The target is UPF0235 protein A3E88_03555 from Legionellales bacterium RIFCSPHIGHO2_12_FULL_35_11.

Target sequence: MKSDLQLKIYLQPGAKKSEIVGKHGECVKIKVQSQPVDGKANEALINFLSEKFSIAKSSISITAGLKSRFKTICIKNCDEQCGIQIQKILNGEL

Starting nanobody, numbered sequentially along the chain: QVQLVESGGGLVQAGGSLRLSCAASGRSISDYHMGWFRQAPGKEREFVAAIRWDGIIEYYADSVKGRFTISRDNAKNTVYLQMNSLKPEDTAVYYCAALGKSILDLLLPGNYDYWGQGTQVTVSS

The predicted pose of the binder on its target:
């Protein structure tokens, strides 16, 4: 059984390394190593999530907030193992 | 014990919208994953949407993505399902469910501990 996951992100570019920092309201606060330009920051975010969650970049899209620090990420076709792994990673980081 | 009561169902024409509500009592939903499931006649209960206890992840079945939106209002102890662009195949009894905050698959109805009685949604052509 698969679902699309929508994840709420508060993104901070210009960091020395990319990392999950904690919660920012109802969002996951993420710092990314990128120039503070929307296109670069968005690309860094997708790369970071792909590596962090061990999922293909092609399964990740920004569905809202392309020019905002408050972003909605869609992770497509996430099965049981994928969903549980993402929850475990987030619980460990938050 | 969490008691769940769904409301907002009814008859609507294809292309229309409905907003379902799930009012919880007994305990605050702030520590619960909340889900919506549906069951059409002669079919198994199927996953529709879920929202994590802290609201940071929403889950959607492929058949409803882009049309349905789940949300929670912990202050009102209520979960909502906004259903847009309704189709006849969305016709079903819709159930709200609650799962304590543990790491379980939110798509599986068998993981949920508390269930509402359901509300009928009928979408006519």
């Amino acid at each position: 059984m698969k679902s699309d996951l929508q994840l709420k992100i508060y993104l901070q570019p210009g960091a020395k390394k990319s990392e999950i920092v904690g919660k920012h309201g109802e969002c996951v606060k993420i710092k990314v190593q990128s120039q503070p330009v929307d296109g670069k920051a968005n690309e860094a975010l997708i790369n970071f999530l792909s590596e962090k969650f061990s999922i293909a970049k092609s399964s990740i899209s920004i569905t809202a907030g392309l020019k905002s620090r408050f972003k909605t990420i869609c992770i497509k076709n996430c099965d049981e193992q994928c969903g549980i792994q993402i929850q475990k990673i987030l619980n460990g980081e938050l | 014990q969490v008691q769940l009561v769904e409301s907002g169902g009814g008859l609507v024409q294809a292309g229309g919208s409905l907003r379902l509500s799930c009012a919880a009592s007994g305990r605050s939903i702030s520590d619960y994953h909340m889900g919506w499931f549906r069951q059409a006649p002669g079919k198994e209960r199927e996953f529709v949407a879920a929202i994590r206890w802290d609201g940071i992840i929403e889950y959607y079945a492929d058949s409803v993505k882009g049309r349905f939106t789940i949300s929670r209002d912990n202050a009102k102890n209520t979960v909502y399902l906004q259903m847009n662009s309704l189709k006849p195949e969305d016709t079903a009894v819709y159930y709200c469910a609650a799962l304590g905050k543990s790491i379980l698959d939110l798509l599986l109805p068998g993981n949920y501990d508390y269930w509402g009685q359901g509300t009928q949604v009928t979408v006519s052509s």

All structures and binding outcomes described here are computed predictions, not measurements.

The first step puts serine in place of Asp54 in the nanobody's CDR2 and arginine in place of Ile103 in CDR3. Predicted binding is much weaker than for the starting design, our reference, and no reliable bound structure emerges. Asp54 forms a salt bridge with the target's Lys23, which serine cannot do. Ile103 rests against the target's Ile84 and Lys88, where arginine would bring like charges together. Either mutation could be responsible.

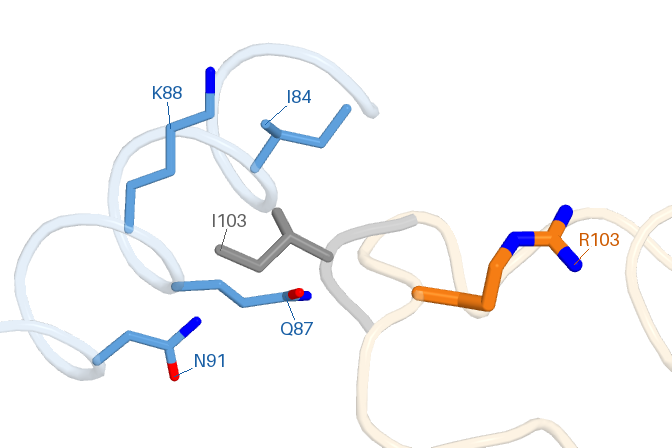
Arginine in place of Ile103 near the target's Ile84, Gln87, Lys88 and Asn91, with the old side chain gray, the new one orange and target residues blue. Dashes in these pictures mark polar contacts in a single prediction; the discussion ignores those that don't recur across predictions.

With proline in place of Lys101 and isoleucine in place of Leu107, both in CDR3, the modelled interface deteriorates sharply and the pose becomes uncertain. Lys101 has no lasting contact with the target, but proline could bend the loop out of shape. Leu107 lies against the target's Met1, Lys2 and Ser3, a fit that different branching might disturb.

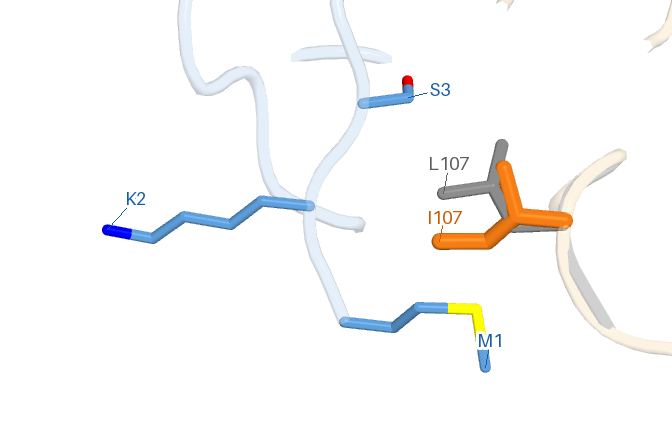
Isoleucine in place of Leu107, laid onto the reference pose beside the target's Met1, Lys2 and Ser3.

Lysine in place of Ile56, together with methionine in place of Leu107, gives a far poorer predicted binder with no dependable pose. In the reference, Ile56 of CDR2 makes a backbone-to-backbone hydrogen bond with the target's Lys8 and sets its side chain against Val28. Lysine would put a charge on that nonpolar contact, near the target's own lysines, though the methionine may also contribute.

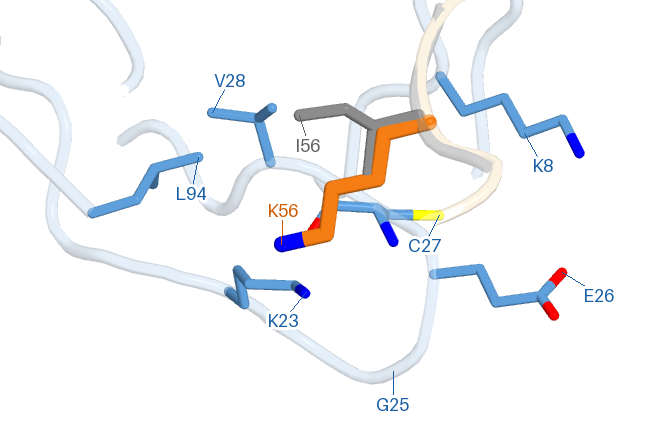
Lysine in place of Ile56, overlaid on the reference pose near the target's Lys8, Lys23 and Val28.

The next step introduces glutamate in place of Ile56 and tyrosine in place of Ser102, and is computed to be highly unfavorable. Again the nanobody cannot be placed with confidence. Glutamate might seem to complement the nearby lysines, but it is a poor partner for the target's Val28. Ser102 only grazes the target's Gln87, and a large ring there could crowd CDR3.

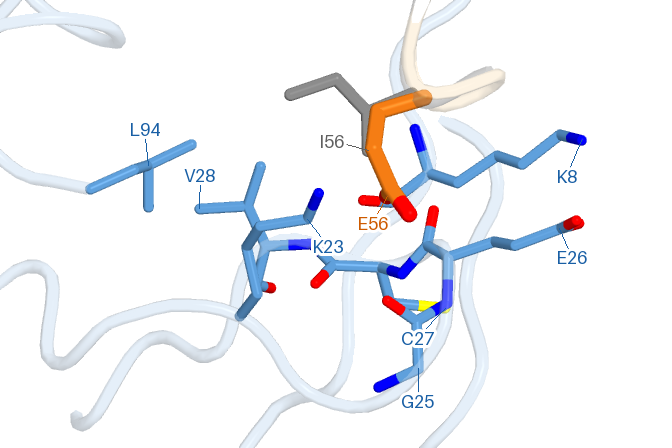
Glutamate in place of Ile56, overlaid on the reference pose near the target's Lys8, Lys23, Glu26 and Val28.

Isoleucine in place of both Arg52 (CDR2) and Leu107 leaves predicted binding about the same, so the reference stays. Position 52 loses its hydrogen bond to the target's Asn91, Ile107 retains only Met1, and the backbone bond from Ile56 to Lys8 disappears. New contacts may compensate: Ile57 and Tyr59 reach the target's Gln87, and Ile103 meets Asn91. Since Ile107 is tolerated here, Pro101 becomes the likelier cause of the earlier loss.

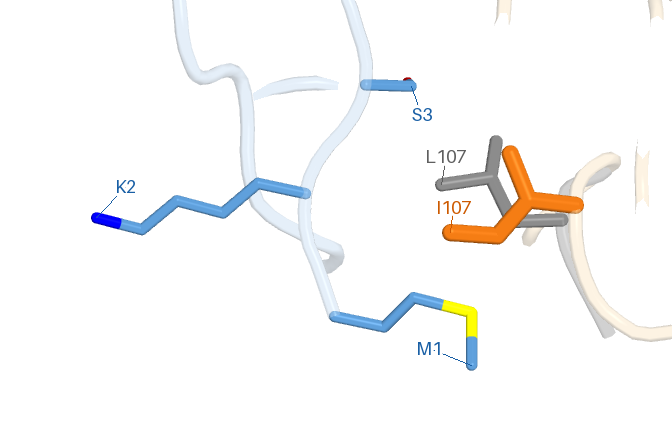
Isoleucine in place of Leu107, with the target's Met1, Lys2 and Ser3.

Alanine in place of Gly55 (CDR2) and methionine in place of Leu107 make little difference to the modelled interface, and neither is kept. Alanine turns a glancing contact with the target's Glu26 into packing, while methionine covers Met1, Lys2 and Ser3 as leucine does. This suggests that Lys56 was the main problem when it accompanied Met107.

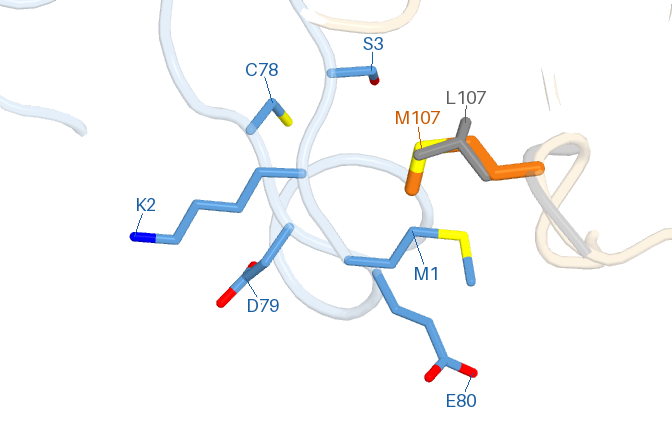
Methionine in place of Leu107, near the target's Met1, Lys2, Ser3 and Glu80.

A variant with valine in place of Ile103 and proline in place of Leu106 is expected to be a much weaker binder, and its pose is unresolved. Valine shortens the side chain lying on the target's Ile84 and Lys88. Leu106 hardly reaches Gln87, but proline removes a backbone NH and restricts the chain, so it could distort CDR3. The two effects cannot be separated here.

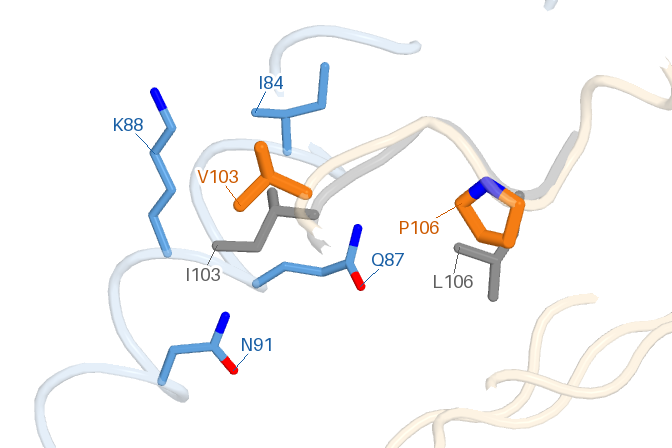
Valine in place of Ile103 and proline in place of Leu106, with the target's Ile84, Gln87, Lys88 and Asn91.

Glutamate in place of Asp54, on its own, makes predicted binding far weaker and leaves no trustworthy pose. The charge that pairs with the target's Lys23 is preserved, so charge alone is not enough. The extra methylene may misplace the carboxylate, or aspartate may help shape the CDR2 turn.

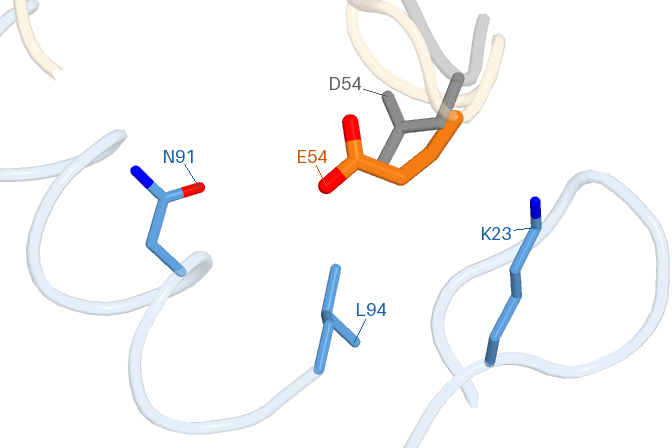
Glutamate in place of Asp54, near the target's Lys23, Asn91 and Leu94.

With tyrosine in place of Leu104 and asparagine in place of Asp105, both in CDR3, the modelled interface improves greatly. Leu104 offers a backbone hydrogen bond to the target's Gln87. Tyrosine keeps it, lies against the helical residues Ile84 and Lys88, and hydrogen-bonds to Asn91. Asp105 sits close to the like charge of the target's Glu80, whereas neutral asparagine hydrogen-bonds to that residue and also touches Ile84.

Elsewhere, Ile103 gives up Ile84 and Lys88, Tyr59 bonds to Gln87, and framework residue Phe47 meets the target's Met1. Better coverage of the helix and relief of repulsion are both plausible reasons for the gain. This double mutant becomes the reference.

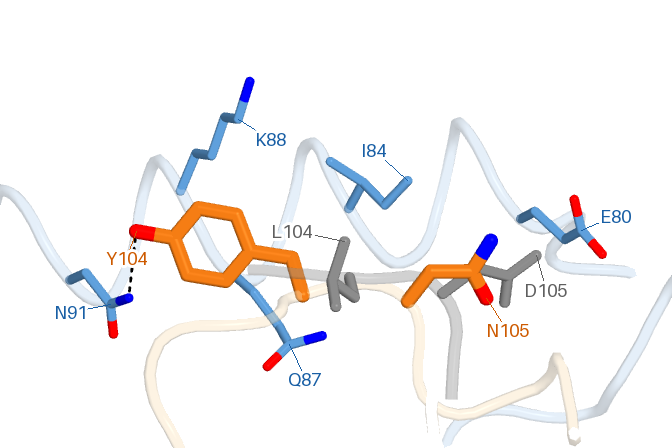
Tyrosine in place of Leu104 and asparagine in place of Asp105, with the target's Glu80, Ile84, Gln87, Lys88 and Asn91.

Isoleucine in place of Tyr104, with aspartate back in place of Asn105, is computed to be roughly neutral, and the reference is unchanged. The side-chain hydrogen bonds to the target's Asn91 and Glu80 are gone and the like charges return. Yet Ile104 packs against Ile84, Gln87 and Lys88, and Asp105 still touches Ile84. Covering the helix therefore seems to matter more than those polar details.

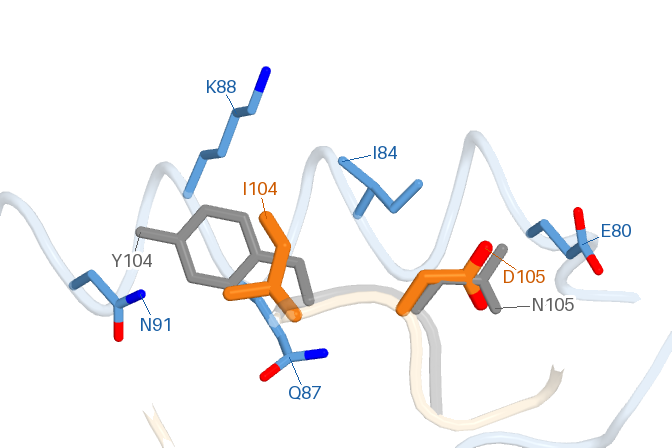
Isoleucine in place of Tyr104 and aspartate in place of Asn105, with the target's Glu80, Ile84, Gln87, Lys88 and Asn91.

Phenylalanine in place of Tyr59, in CDR2, yields a better predicted binder and becomes the reference. The ring stays on the target's Leu5 but loses its hydrogen bond to Gln87, against which Arg52 now packs. Leu107 slips away from the target's Ser3 and Glu80. A hydroxyl pays a price for leaving water, and this one's hydrogen bond may not repay it.

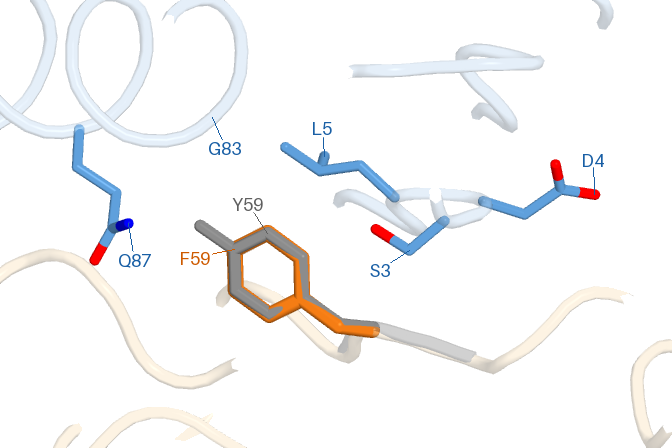
Phenylalanine in place of Tyr59, near the target's Leu5, Gly83 and Gln87.

Aspartate in place of Ile56 is computed to be very unfavorable, with no reliable pose. This single mutation replaces the nonpolar side chain on the target's Val28 with a short, charged one. Together with the lysine and glutamate variants, it suggests that the site rejects charge of either sign.

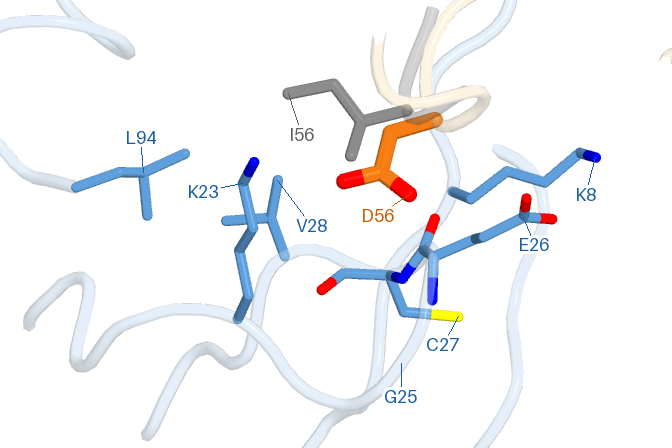
Aspartate in place of Ile56, laid onto the reference pose near the target's Lys8, Lys23, Glu26 and Val28.

When proline goes in place of Gly55, predicted binding is much weaker and the nanobody's position is again uncertain. Glycine only brushes the target's Lys8 and Glu26, so lost contacts explain little. More likely, proline cannot adopt the backbone shape that presents neighboring Ile56 to the target's strand.

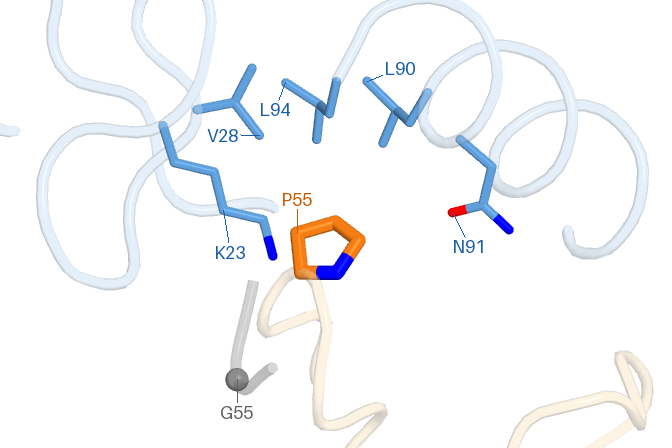
Proline in place of Gly55, laid onto the reference pose near the target's Lys23, Val28, Leu90 and Asn91.

Asparagine in place of Leu107 gives a poorer predicted binder. It still touches the target's Met1 and even adds a hydrogen bond to Ser3. An amide is probably a worse match than leucine for methionine's nonpolar side chain, and the new bond has to compete with water.

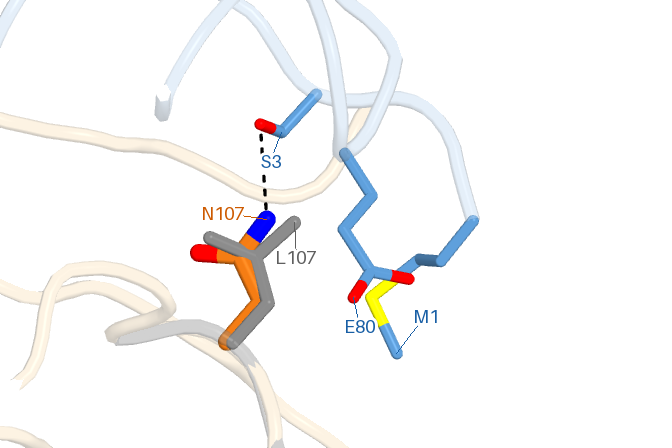
Asparagine in place of Leu107, with the target's Met1, Ser3 and Glu80.

The modelled interface also deteriorates with glutamine in place of Leu107. It bonds to the target's Ser3 but leaves Met1, and Asn105 loses its hydrogen bond to Glu80. New packing of Ile56 on the target's Cys27 and Phe59 on Gly83 does not make up the difference. Both amides point to a preference for a hydrophobic residue at 107.

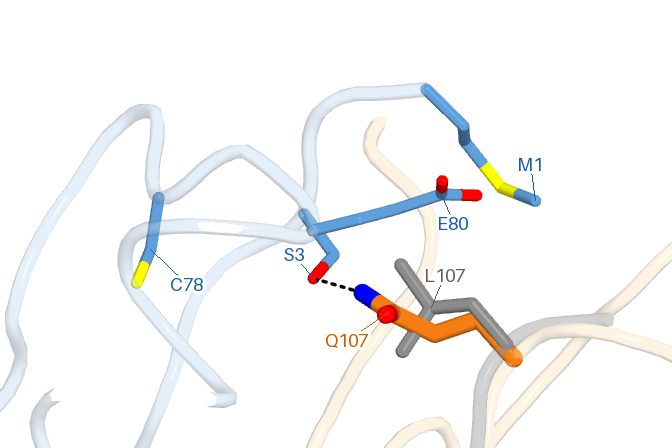
Glutamine in place of Leu107, with the target's Met1, Ser3, Cys78 and Glu80.

Valine in place of Gly55 and glutamate in place of Tyr104 are expected to make a weaker binder. Val55 packs against the target's Glu26, but Asp54 loses its salt bridge with Lys23 and Ile57 leaves Leu7. Glu104 retains only the backbone bond to Gln87 and forms no salt bridge with Lys88, although Ile103 moves onto the helix. Either a disturbed CDR2 or the missing ring could account for the result.

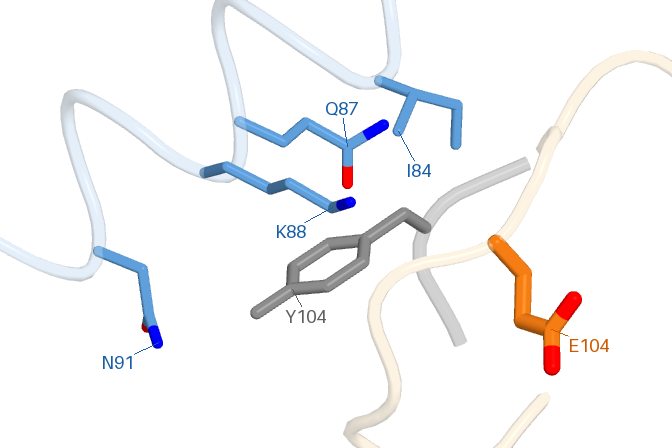
Glutamate in place of Tyr104, facing the target's Ile84, Gln87, Lys88 and Asn91.

With arginine in place of Gly100 and valine in place of Ile103, both in CDR3, predicted binding is stronger, and the variant becomes the reference. Neither position touches the target consistently before or after, so direct contacts do not explain the gain. Elsewhere, Ile56 adds packing on the target's Lys23 and Cys27, and Tyr104 gains a hydrogen bond to Glu93. An indirect effect on loop shape is possible, but cannot be assigned to either mutation.

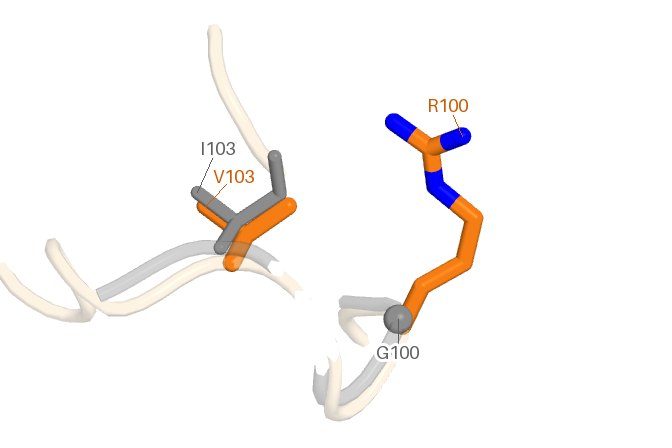
Arginine in place of Gly100 and valine in place of Ile103, with no target residue close enough to be drawn.

Valine in place of Ile56, with tyrosine back in place of Phe59, is computed to be unfavorable. Val56 keeps the backbone bond to the target's Lys8 and touches Glu26, Cys27 and Val28, but falls short of Lys23. Tyr59 regains its hydrogen bond to Gln87 as Arg52 loses its own, and Ile57 leaves Leu7. The result fits the earlier preference for phenylalanine, so valine's share is unclear.

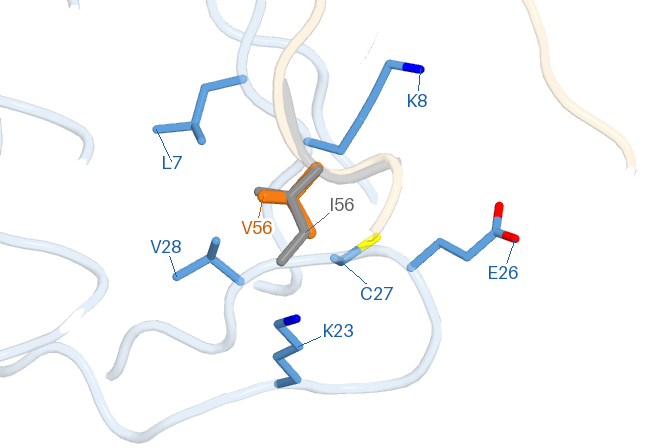
Valine in place of Ile56, among the target's Leu7, Lys8, Lys23, Glu26, Cys27 and Val28.

Serine in place of Asp54 and asparagine in place of Tyr104 produce a far poorer predicted binder. Asp54 by now only skims the target's Lys23 and Glu26, and serine instead packs against Leu94 and bonds to its backbone. Asn104 keeps the backbone bond to Gln87 but gives up all of tyrosine's packing and its bonds to Asn91 and Glu93. Asn105 also loses its bond to Glu80. Uncovering the helix is a likely cause, although serine may contribute.

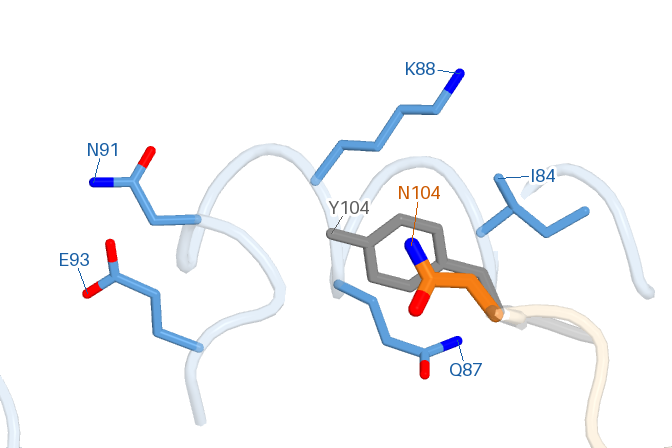
Asparagine in place of Tyr104, near the target's Ile84, Gln87, Lys88, Asn91 and Glu93.

The best design overall carries Phe59, Arg100, Val103, Tyr104 and Asn105. It has a confidently modelled interface and is expected to bind much more strongly than the starting nanobody.

Final sequence: QVQLVESGGGLVQAGGSLRLSCAASGRSISDYHMGWFRQAPGKEREFVAAIRWDGIIEFYADSVKGRFTISRDNAKNTVYLQMNSLKPEDTAVYYCAALRKSVYNLLLPGNYDYWGQGTQVTVSS

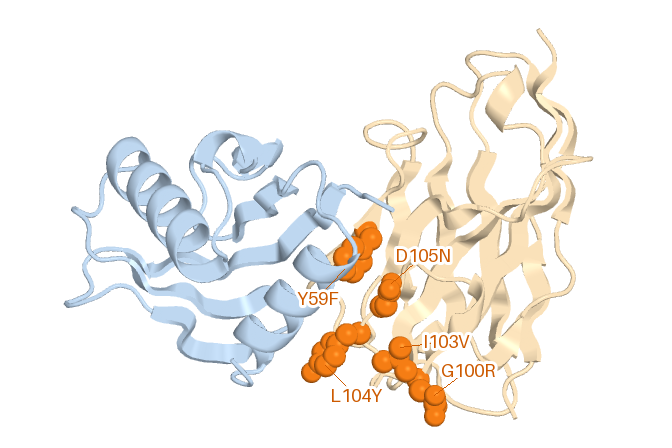
The final complex, with the target pale blue, the nanobody pale orange and the side chains that differ from the start as orange spheres.

For this target, the predictions favor a binder that pairs with a strand and covers a helix. Nanobody residues Ile56, Glu58 and Tyr60 make backbone hydrogen bonds with the target's Lys8, Gln6 and Asp4, flanked by salt bridges from Glu58 to Lys8 and Lys65 to Asp4. Nonpolar side chains fill in alongside: isoleucine at 56 against the target's Val28, Ile57 against Leu5, Leu7 and Leu90, and phenylalanine in preference to tyrosine at 59 against Leu5. Of these positions, 57, 58, 60 and 65 were never varied, so their roles are inferred from structure alone.

On the helix, the predictions favor a residue at 104 that packs on the target's Ile84, Gln87 and Lys88, such as tyrosine or isoleucine. Asparagine suits 105 beside Glu80, although aspartate is tolerated alongside Ile104. Position 107 does best with a hydrophobic side chain against the target's Met1, and Arg100 and Val103 help as a pair without steady contacts.

The predictions argue against charge at 56, replacing Asp54 even with glutamate, amides at 107 and proline at 55. Less certainly, because these came with other mutations, they disfavor proline at 101 or 106 and glutamate or asparagine at 104. Where the choice is between nonpolar packing and an extra side-chain hydrogen bond, the models generally favor the packing.